The starting design is a 77-residue minibinder aimed at the head decoration protein of Sphingobium yanoikuyae. Every structure and outcome here comes from computer prediction, and none has been confirmed by experiment.

Target sequence: MNDLAPLMTDTIGAWVKPYKRTATGMPIKGDVITYSAHITYAPDMRRSQVPGASSTVLTAPAATVWLVDHPGIVAVGDIFTLPDGSDLKAARTERRSNGINTITKVFLS

Starting binder: LPLFRLPERFRRLYRRHLDRLGPPEPPPDHISFSDAVRLARAILEDARRRGEPDREIVDELLEMLWQFLDQSEDDAQ

Predicted structure:
Amino acid sequence: MNDLAPLMTDTIGAWVKPYKRTATGMPIKGDVITYSAHITYAPDMRRSQVPGASSTVLTAPAATVWLVDHPGIVAVGDIFTLPDGSDLKAARTERRSNGINTITKVFLS
Amino acid sequence: LPLFRLPERFRRLYRRHLDRLGPPEPPPDHISFSDAVRLARAILEDARRRGEPDREIVDELLEMLWQFLDQSEDDAQ
Repeated sequence: MNDLAPLMTDTIGAWVKPYKRTATGMPIKGDVITYSAHITYAPDMRRSQVPGASSTVLTAPAATVWLVDHPGIVAVGDIFTLPDGSDLKAARTERRSNGINTITKVFLS
Repeated sequence: LPLFRLPERFRRLYRRHLDRLGPPEPPPDHISFSDAVRLARAILEDARRRGEPDREIVDELLEMLWQFLDQSEDDAQ
């Protein structure tokens, strides 16, 4: 059995589903499950720093989360709290497995 | 167990981090996924021991292991 855990340099908080919501439909943070992860933050190339290109920042993820042997499926729309306290949603997920180990990439925005 | 061709950037990390700890061994041409994981852990441990920033190294190691899983899927077809 391979152990990928030493490659995980961070922790990330997964909001427990189903989400409680405000009257306007905004998710309210409830219980959070912490997982070991590695987080790659986007370069500081936000829309306010690119002259005349503020709308193009929407194509880059704010962060990419790597999970190893994660005990579930991350769905688009799942909400995570990062170590800096920010709350971001899964915009895209990718998963690869060889039947023994699984690596999951989550693109947060 | 399937073997995967070891990418040049992983060979570079192997030489940088592992060559100096004992008799020099050339990195293998092909490697199993489990051996790649073991080597990735050893590379990271060496980088941390040397006080190097580990986040960029972890990025590279995860991307390489990710690519091995892609090659496994392609070869299985």

The binder rests on two helices. Its second lies along the target's N-terminal stretch, from Asn2 to Leu7. Its third crosses the target's strands, reaching from Thr9 and His38 at one end to Arg96 at the other. Each design adds one mutation to the running best, initially this starting sequence.

Would aspartate 70 to leucine, in the third helix, count as an affinity-maturing mutation?

Result: No, predicted affinity stays flat. Leucine still touches the target's Arg96 but cannot keep aspartate's salt bridge. The binder's Glu73 forms one with Arg96 instead, which may compensate. The running best is unchanged.

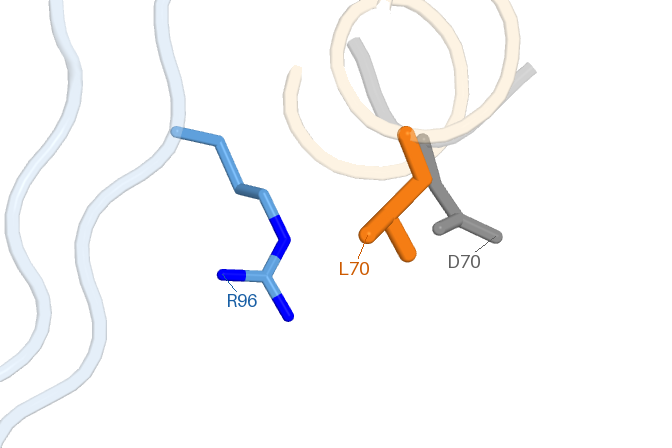
Aspartate 70 to leucine beside the target's Arg96, with the old side chain gray, the new one orange and the target blue. Dashes in these pictures mark polar contacts in a single prediction; the description keeps to bonds found in a majority of the models.

Judge phenylalanine 33 to tyrosine, in the second helix: does binding drop?

Result: No, it is predicted to hold steady. Phenylalanine rests against the target's Asn101. Tyrosine adds a hydrogen bond to it and reaches Asn98 and Ile100, but the extra contacts bring no clear benefit, and phenylalanine stays.

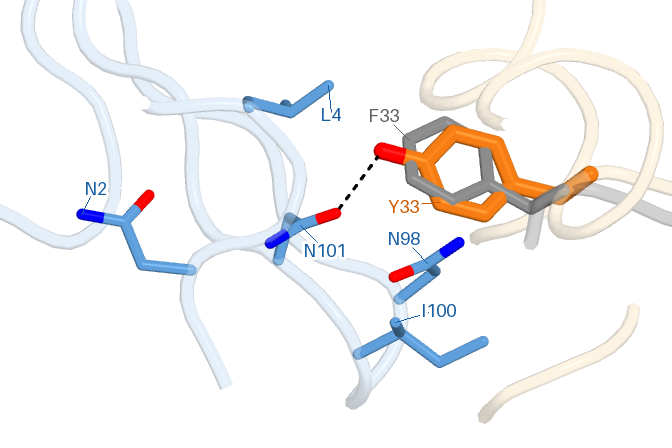
Phenylalanine 33 to tyrosine near the target's Asn98, Ile100 and Asn101.

Could arginine 48 to glutamate, also in the second helix, strengthen binding?

Result: No, it likely weakens it. Arginine only grazes the target's Pro6 and Thr9, while glutamate makes no lasting contact, and the binder's Arg55 loses its hydrogen bond to Thr9. A negative charge may be unwelcome on a side of the target that carries Asp10.

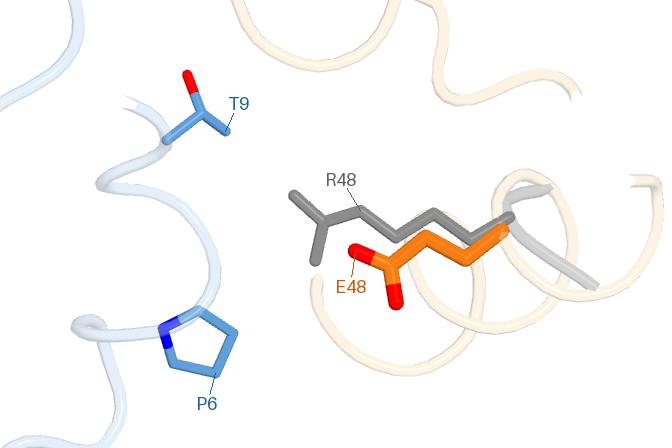
Arginine 48 to glutamate near the target's Pro6 and Thr9.

What's the binding outcome of phenylalanine 33 to leucine?

Result: A predicted reduction. Leucine touches the target's Asn98 instead of Asn101. Since tyrosine is tolerated, this loop may prefer the broad face of an aromatic ring.

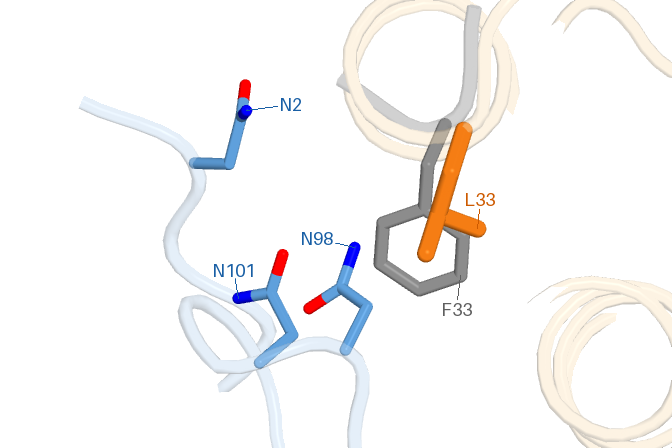
Phenylalanine 33 to leucine near the target's Asn2, Asn98 and Asn101.

What's the likely effect of aspartate 70 to glutamate?

Result: Likely a gain in binding. Glutamate keeps the packing and salt bridge with the target's Arg96, while the binder's Glu73 now leans on Arg96 and hydrogen-bonds to the backbone of Ser97. The extra methylene may let the charges pair while this end of the helix settles more comfortably. This design becomes the running best.

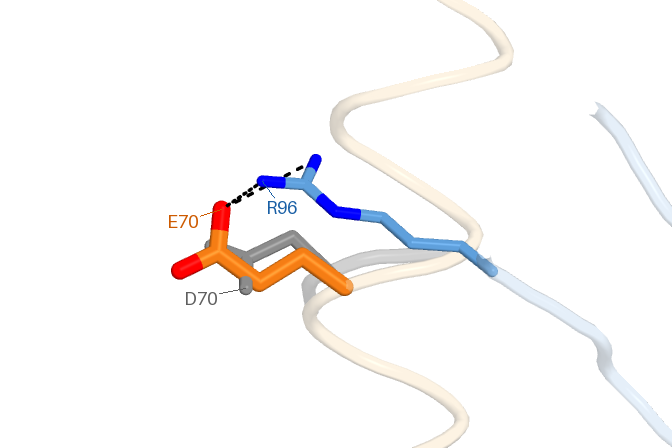
Aspartate 70 to glutamate beside the target's Arg96.

Would leucine 3 to proline, in a loop at the binder's N-terminus, mature affinity?

Result: No, it erodes predicted affinity. Neither residue has a stable contact with the target, though the binder's Glu73 loses its hydrogen bond to the target's Ser97. Any effect is presumably indirect, and the contacts do not show how it arises.

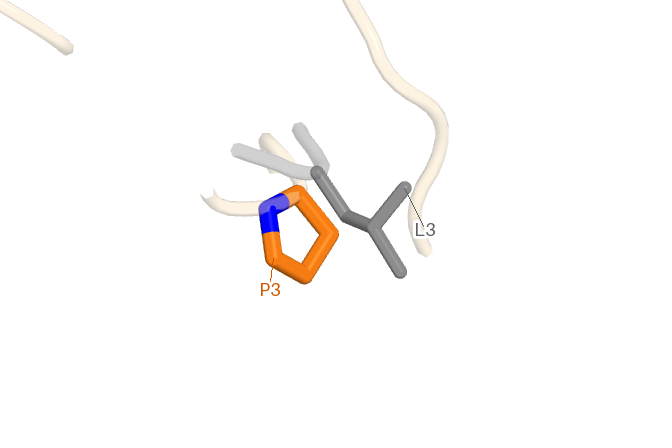
Leucine 3 to proline, with no target residue close enough to draw.

Take valine 58 to arginine, in the third helix: does binding drop?

Result: Yes, it is predicted to drop. Valine sits against the target's Thr9 and His38. Arginine keeps both, reaches Leu7 and hydrogen-bonds to Thr9, but the binder's Arg55 loses its own bond to that threonine. The two arginines may be competing for one partner.

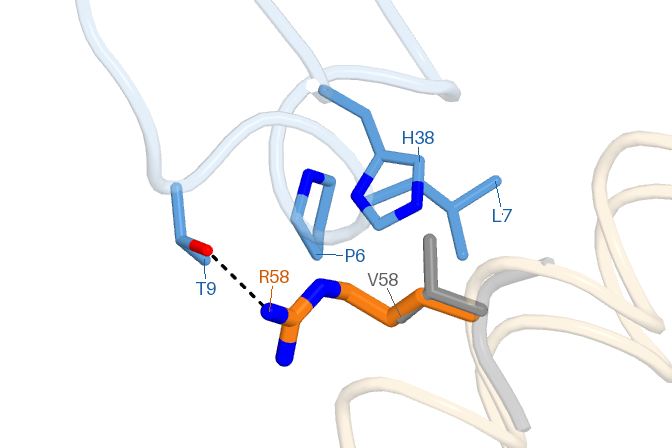
Valine 58 to arginine among the target's Pro6, Leu7, Thr9 and His38.

Could leucine 69 to isoleucine, further along that helix, boost binding?

Result: No, it likely reduces it. Both residues touch the target's Arg96, Ser97, Asn98 and Ile103, yet the binder's Arg55 lets go of Thr9 and His38. Isoleucine branches closer to the backbone, which may shift how the helix lies.

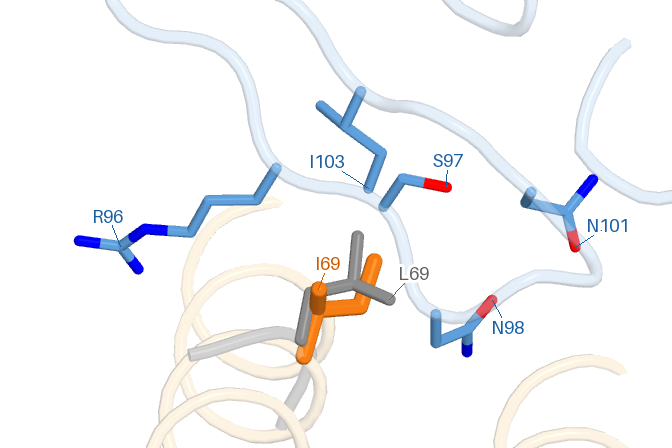
Leucine 69 to isoleucine near the target's Arg96, Ser97, Asn98 and Ile103.

What's the binding outcome of arginine 41 to phenylalanine, in the second helix?

Result: No meaningful shift is predicted. Arginine forms a salt bridge with the target's Asp3 and touches Pro6. The ring gives up the charge pair but covers Asp3, Leu4, Pro6 and Leu7, apparently an even trade. Arginine stays.

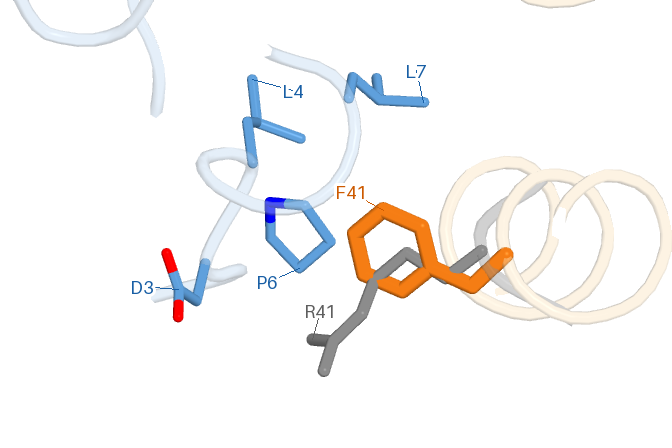
Arginine 41 to phenylalanine beside the target's Asp3, Leu4, Pro6 and Leu7.

What's the likely effect of glutamate 70 to tryptophan?

Result: Likely a loss in binding. The salt bridge to the target's Arg96 disappears, and the bulky ring finds no steady partner. Unlike in the leucine design, the binder's Glu73 does not step in, and it too loses its packing against Arg96.

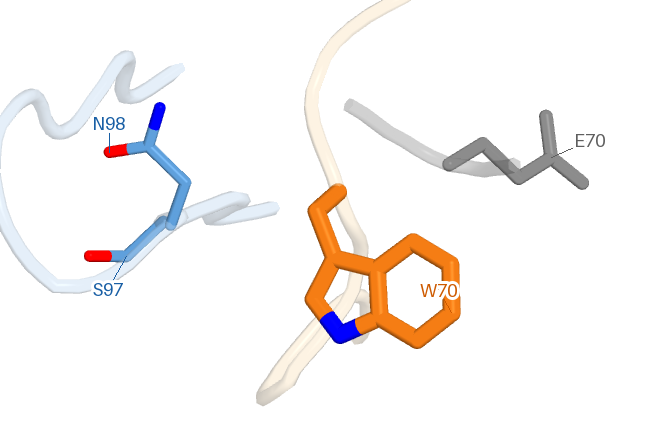
Glutamate 70 to tryptophan near the target's Ser97 and Asn98, with the old binder laid onto the new pose.

Would arginine 41 to leucine be an affinity-maturing mutation?

Result: No, computed affinity stays flat. Leucine trades the salt bridge with the target's Asp3 for nonpolar contact with Pro6 and Leu7. As with phenylalanine, hydrophobic packing seems to substitute for charge here, and the running best stands.

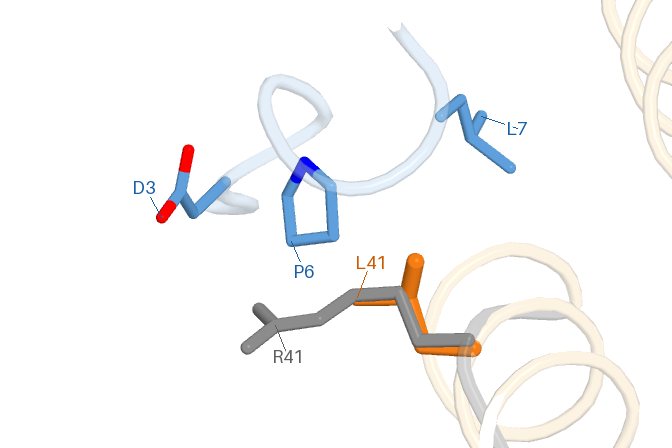
Arginine 41 to leucine beside the target's Asp3, Pro6 and Leu7.

Consider phenylalanine 33 to serine: does binding drop?

Result: Yes, in the prediction it does. Serine hydrogen-bonds to the target's Asn98 but leaves Asn101. Both non-aromatic replacements lose that contact and fare worse, which supports a preference for a ring.

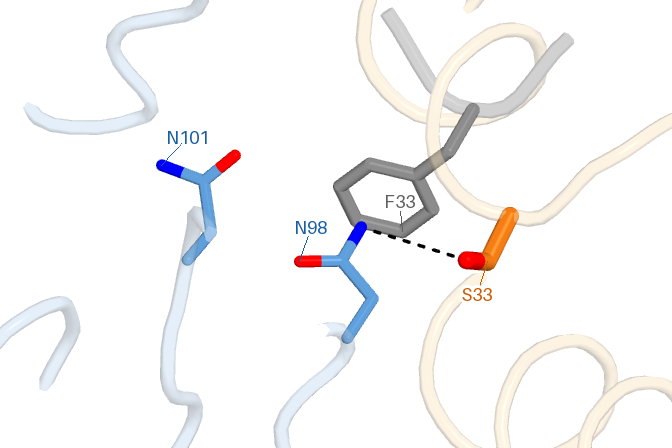
Phenylalanine 33 to serine near the target's Asn98 and Asn101.

Could leucine 69 to lysine strengthen binding?

Result: No, predicted binding falls sharply. Lysine still touches the target's Arg96 and Ile103, and it hydrogen-bonds to Asn98 and the backbone of Asn101. However, the binder's Phe33 loses Asn101, Arg55 loses its bond to Thr9 and Glu73 comes off Arg96. A positive charge near the target's arginine probably adds to the cost of losing leucine's shape.

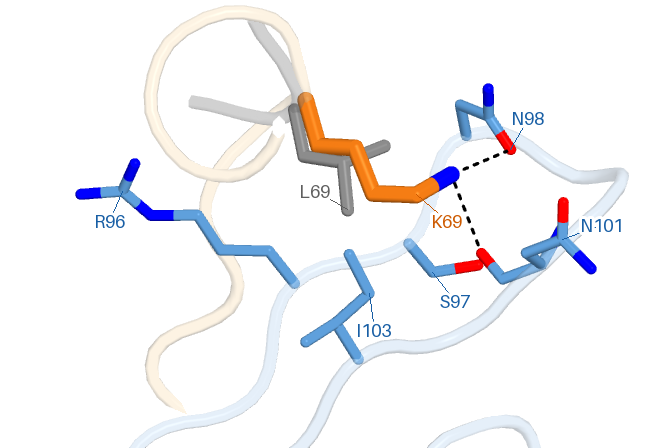
Leucine 69 to lysine near the target's Arg96, Asn98, Asn101 and Ile103.

What's the binding outcome of tryptophan 66 to glutamate, in the binder's third helix?

Result: No meaningful shift in predicted binding. The ring spreads over the target's own Trp66, plus Glu94, Arg95, Arg96, Ile103 and Lys105. Glutamate keeps the Trp66 contact and takes over the Lys105 salt bridge from the binder's Glu63, but sits near the like-charged Glu94. The contacts do not explain why losing so much packing costs so little. Tryptophan stays.

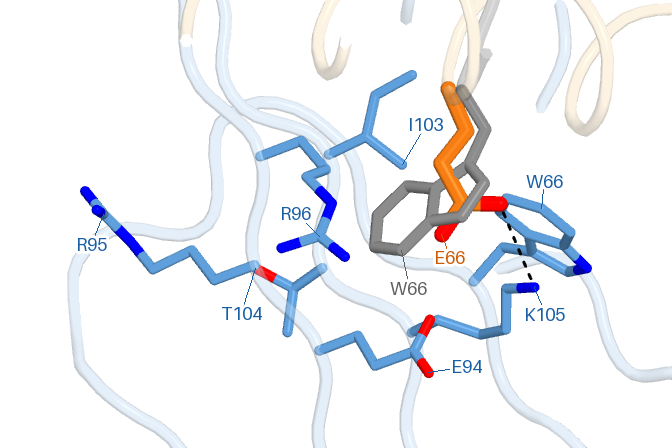
The binder's tryptophan 66 to glutamate, facing the target's Trp66, Glu94, Arg96, Ile103 and Lys105.

What's the likely effect of leucine 62 to lysine, midway along the third helix?

Result: Likely a large loss in binding. Leucine nestles among the target's Leu7, Met8, His38 and Trp66. With lysine, the binder cannot be placed reliably, so its contacts are unknown. Burying a charge in this largely nonpolar patch is the probable problem.

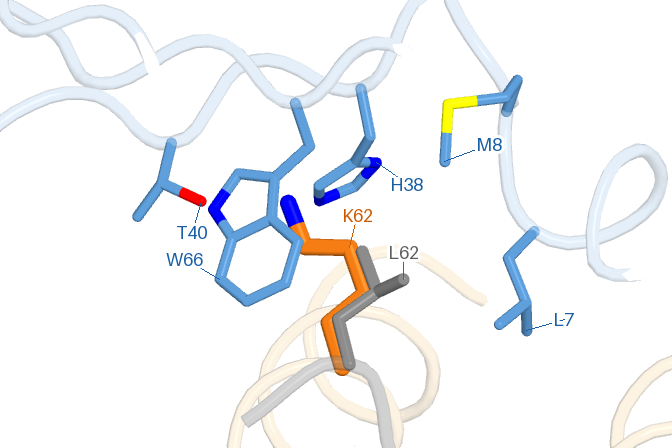
Leucine 62 to lysine near the target's Leu7, Met8, His38 and Trp66.

Would alanine 42 to arginine, in the second helix, mature affinity?

Result: Yes, predicted affinity improves. Neither residue keeps any contact with the target. The binder's Val58 gains packing against the target's Leu7, but that also happens in several weaker designs, so the contacts leave the gain unexplained. This design becomes the running best, carrying Glu70 and Arg42.

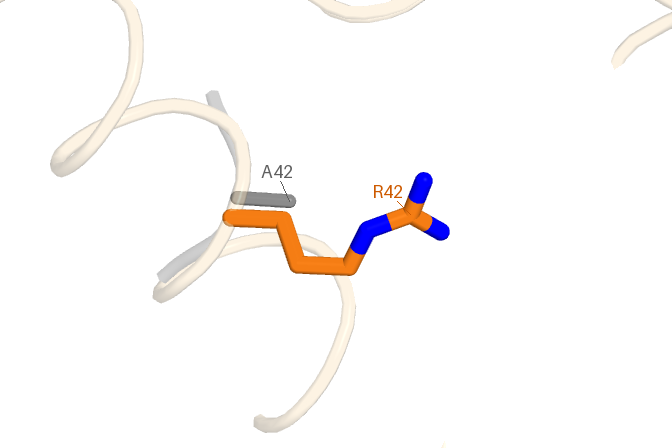
Alanine 42 to arginine, with no target residue close enough to draw.

Judge aspartate 19 to arginine, in a binder loop: does binding drop?

Result: No, modelled binding holds steady. Neither side chain engages the target, which probably explains why reversing the charge matters so little. Aspartate stays.

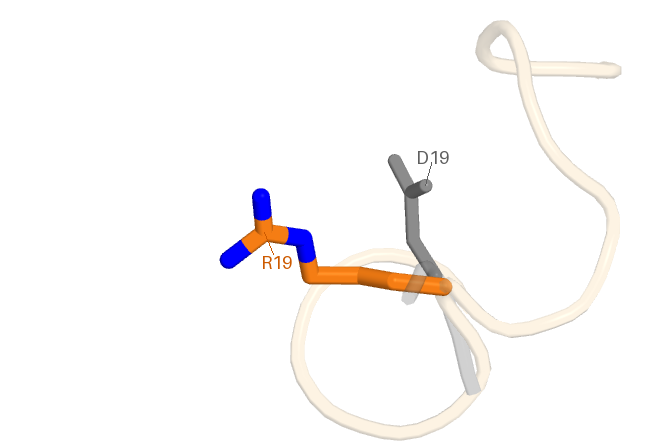
Aspartate 19 to arginine, with no target residue close enough to draw.

Could leucine 62 to arginine boost binding?

Result: No, it is expected to cut binding severely. As with lysine, no trustworthy arrangement of the complex emerges. The patch around the target's Leu7, Met8 and Trp66 seems to reject a long, positively charged side chain.

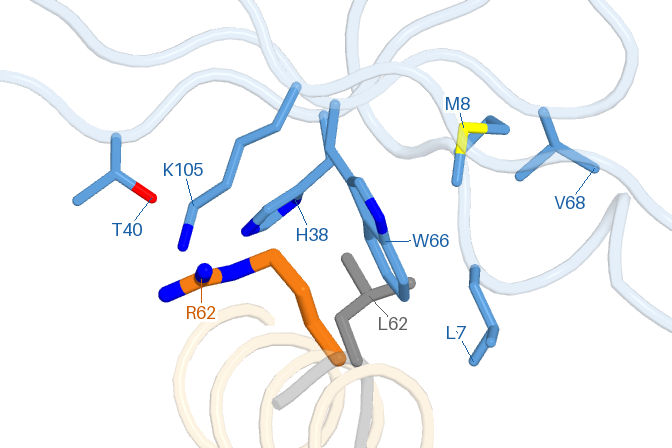
Leucine 62 to arginine near the target's Leu7, Met8, His38 and Trp66.

What's the binding outcome of leucine 65 to lysine, in the third helix?

Result: A large predicted reduction. Leucine only brushes the target's Leu4, Leu7 and Ile103. Lysine presses against Leu4 and Ile103 and hydrogen-bonds to Asn101, but three binder residues lose partners: Phe33 loses Asn101, Val37 loses Leu4 and Leu44 loses Leu7. A charge in these oily surroundings may unsettle the neighboring second helix.

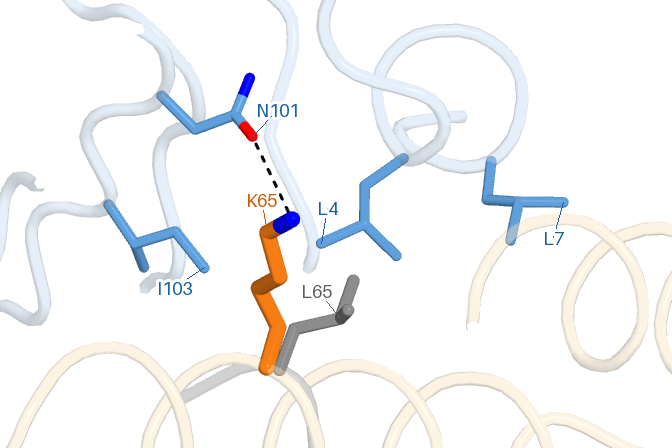
Leucine 65 to lysine among the target's Leu4, Leu7, Asn101 and Ile103.

The best design overall carries two mutations, aspartate 70 to glutamate and alanine 42 to arginine. It is predicted to bind better than the start, with a confidently modelled interface.

Final binder: LPLFRLPERFRRLYRRHLDRLGPPEPPPDHISFSDAVRLARRILEDARRRGEPDREIVDELLEMLWQFLEQSEDDAQ

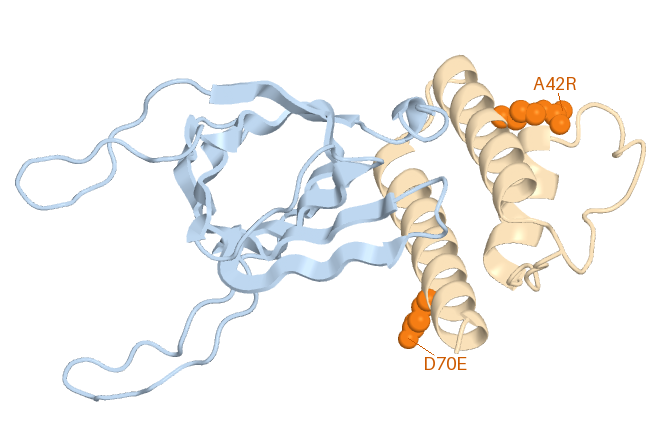
The final complex, with the target pale blue, the binder pale orange and the side chains that differ from the start as orange spheres.

For this target, the predictions favor a nonpolar center, with leucines at binder positions 62, 65 and 69 facing the target's Leu7, Met8, Trp66 and Ile103. Positive charges at these positions cause the largest losses, even where they add hydrogen bonds, and position 69 prefers leucine to isoleucine.

At one edge, the binder's Arg55 and Asp59 hydrogen-bond to the target's Thr9, His38 and Thr40, and every design seen to lose the Arg55 bond to Thr9 fares worse. Nearby, the predictions favor valine over arginine at binder position 58 and arginine over glutamate at 48. At the other edge, they favor glutamate at 70 to pair with the target's Arg96, supported by the binder's Glu73, and an aromatic ring at 33 against the target's Asn101. Tryptophan at 70 and smaller side chains at 33 are best avoided.

Binder position 41 accepts arginine or a hydrophobic residue, and 66 tolerates glutamate despite tryptophan's broad footprint. Away from the interface, the predictions favor arginine at 42 and leucine over proline at 3, for reasons the contacts do not reveal.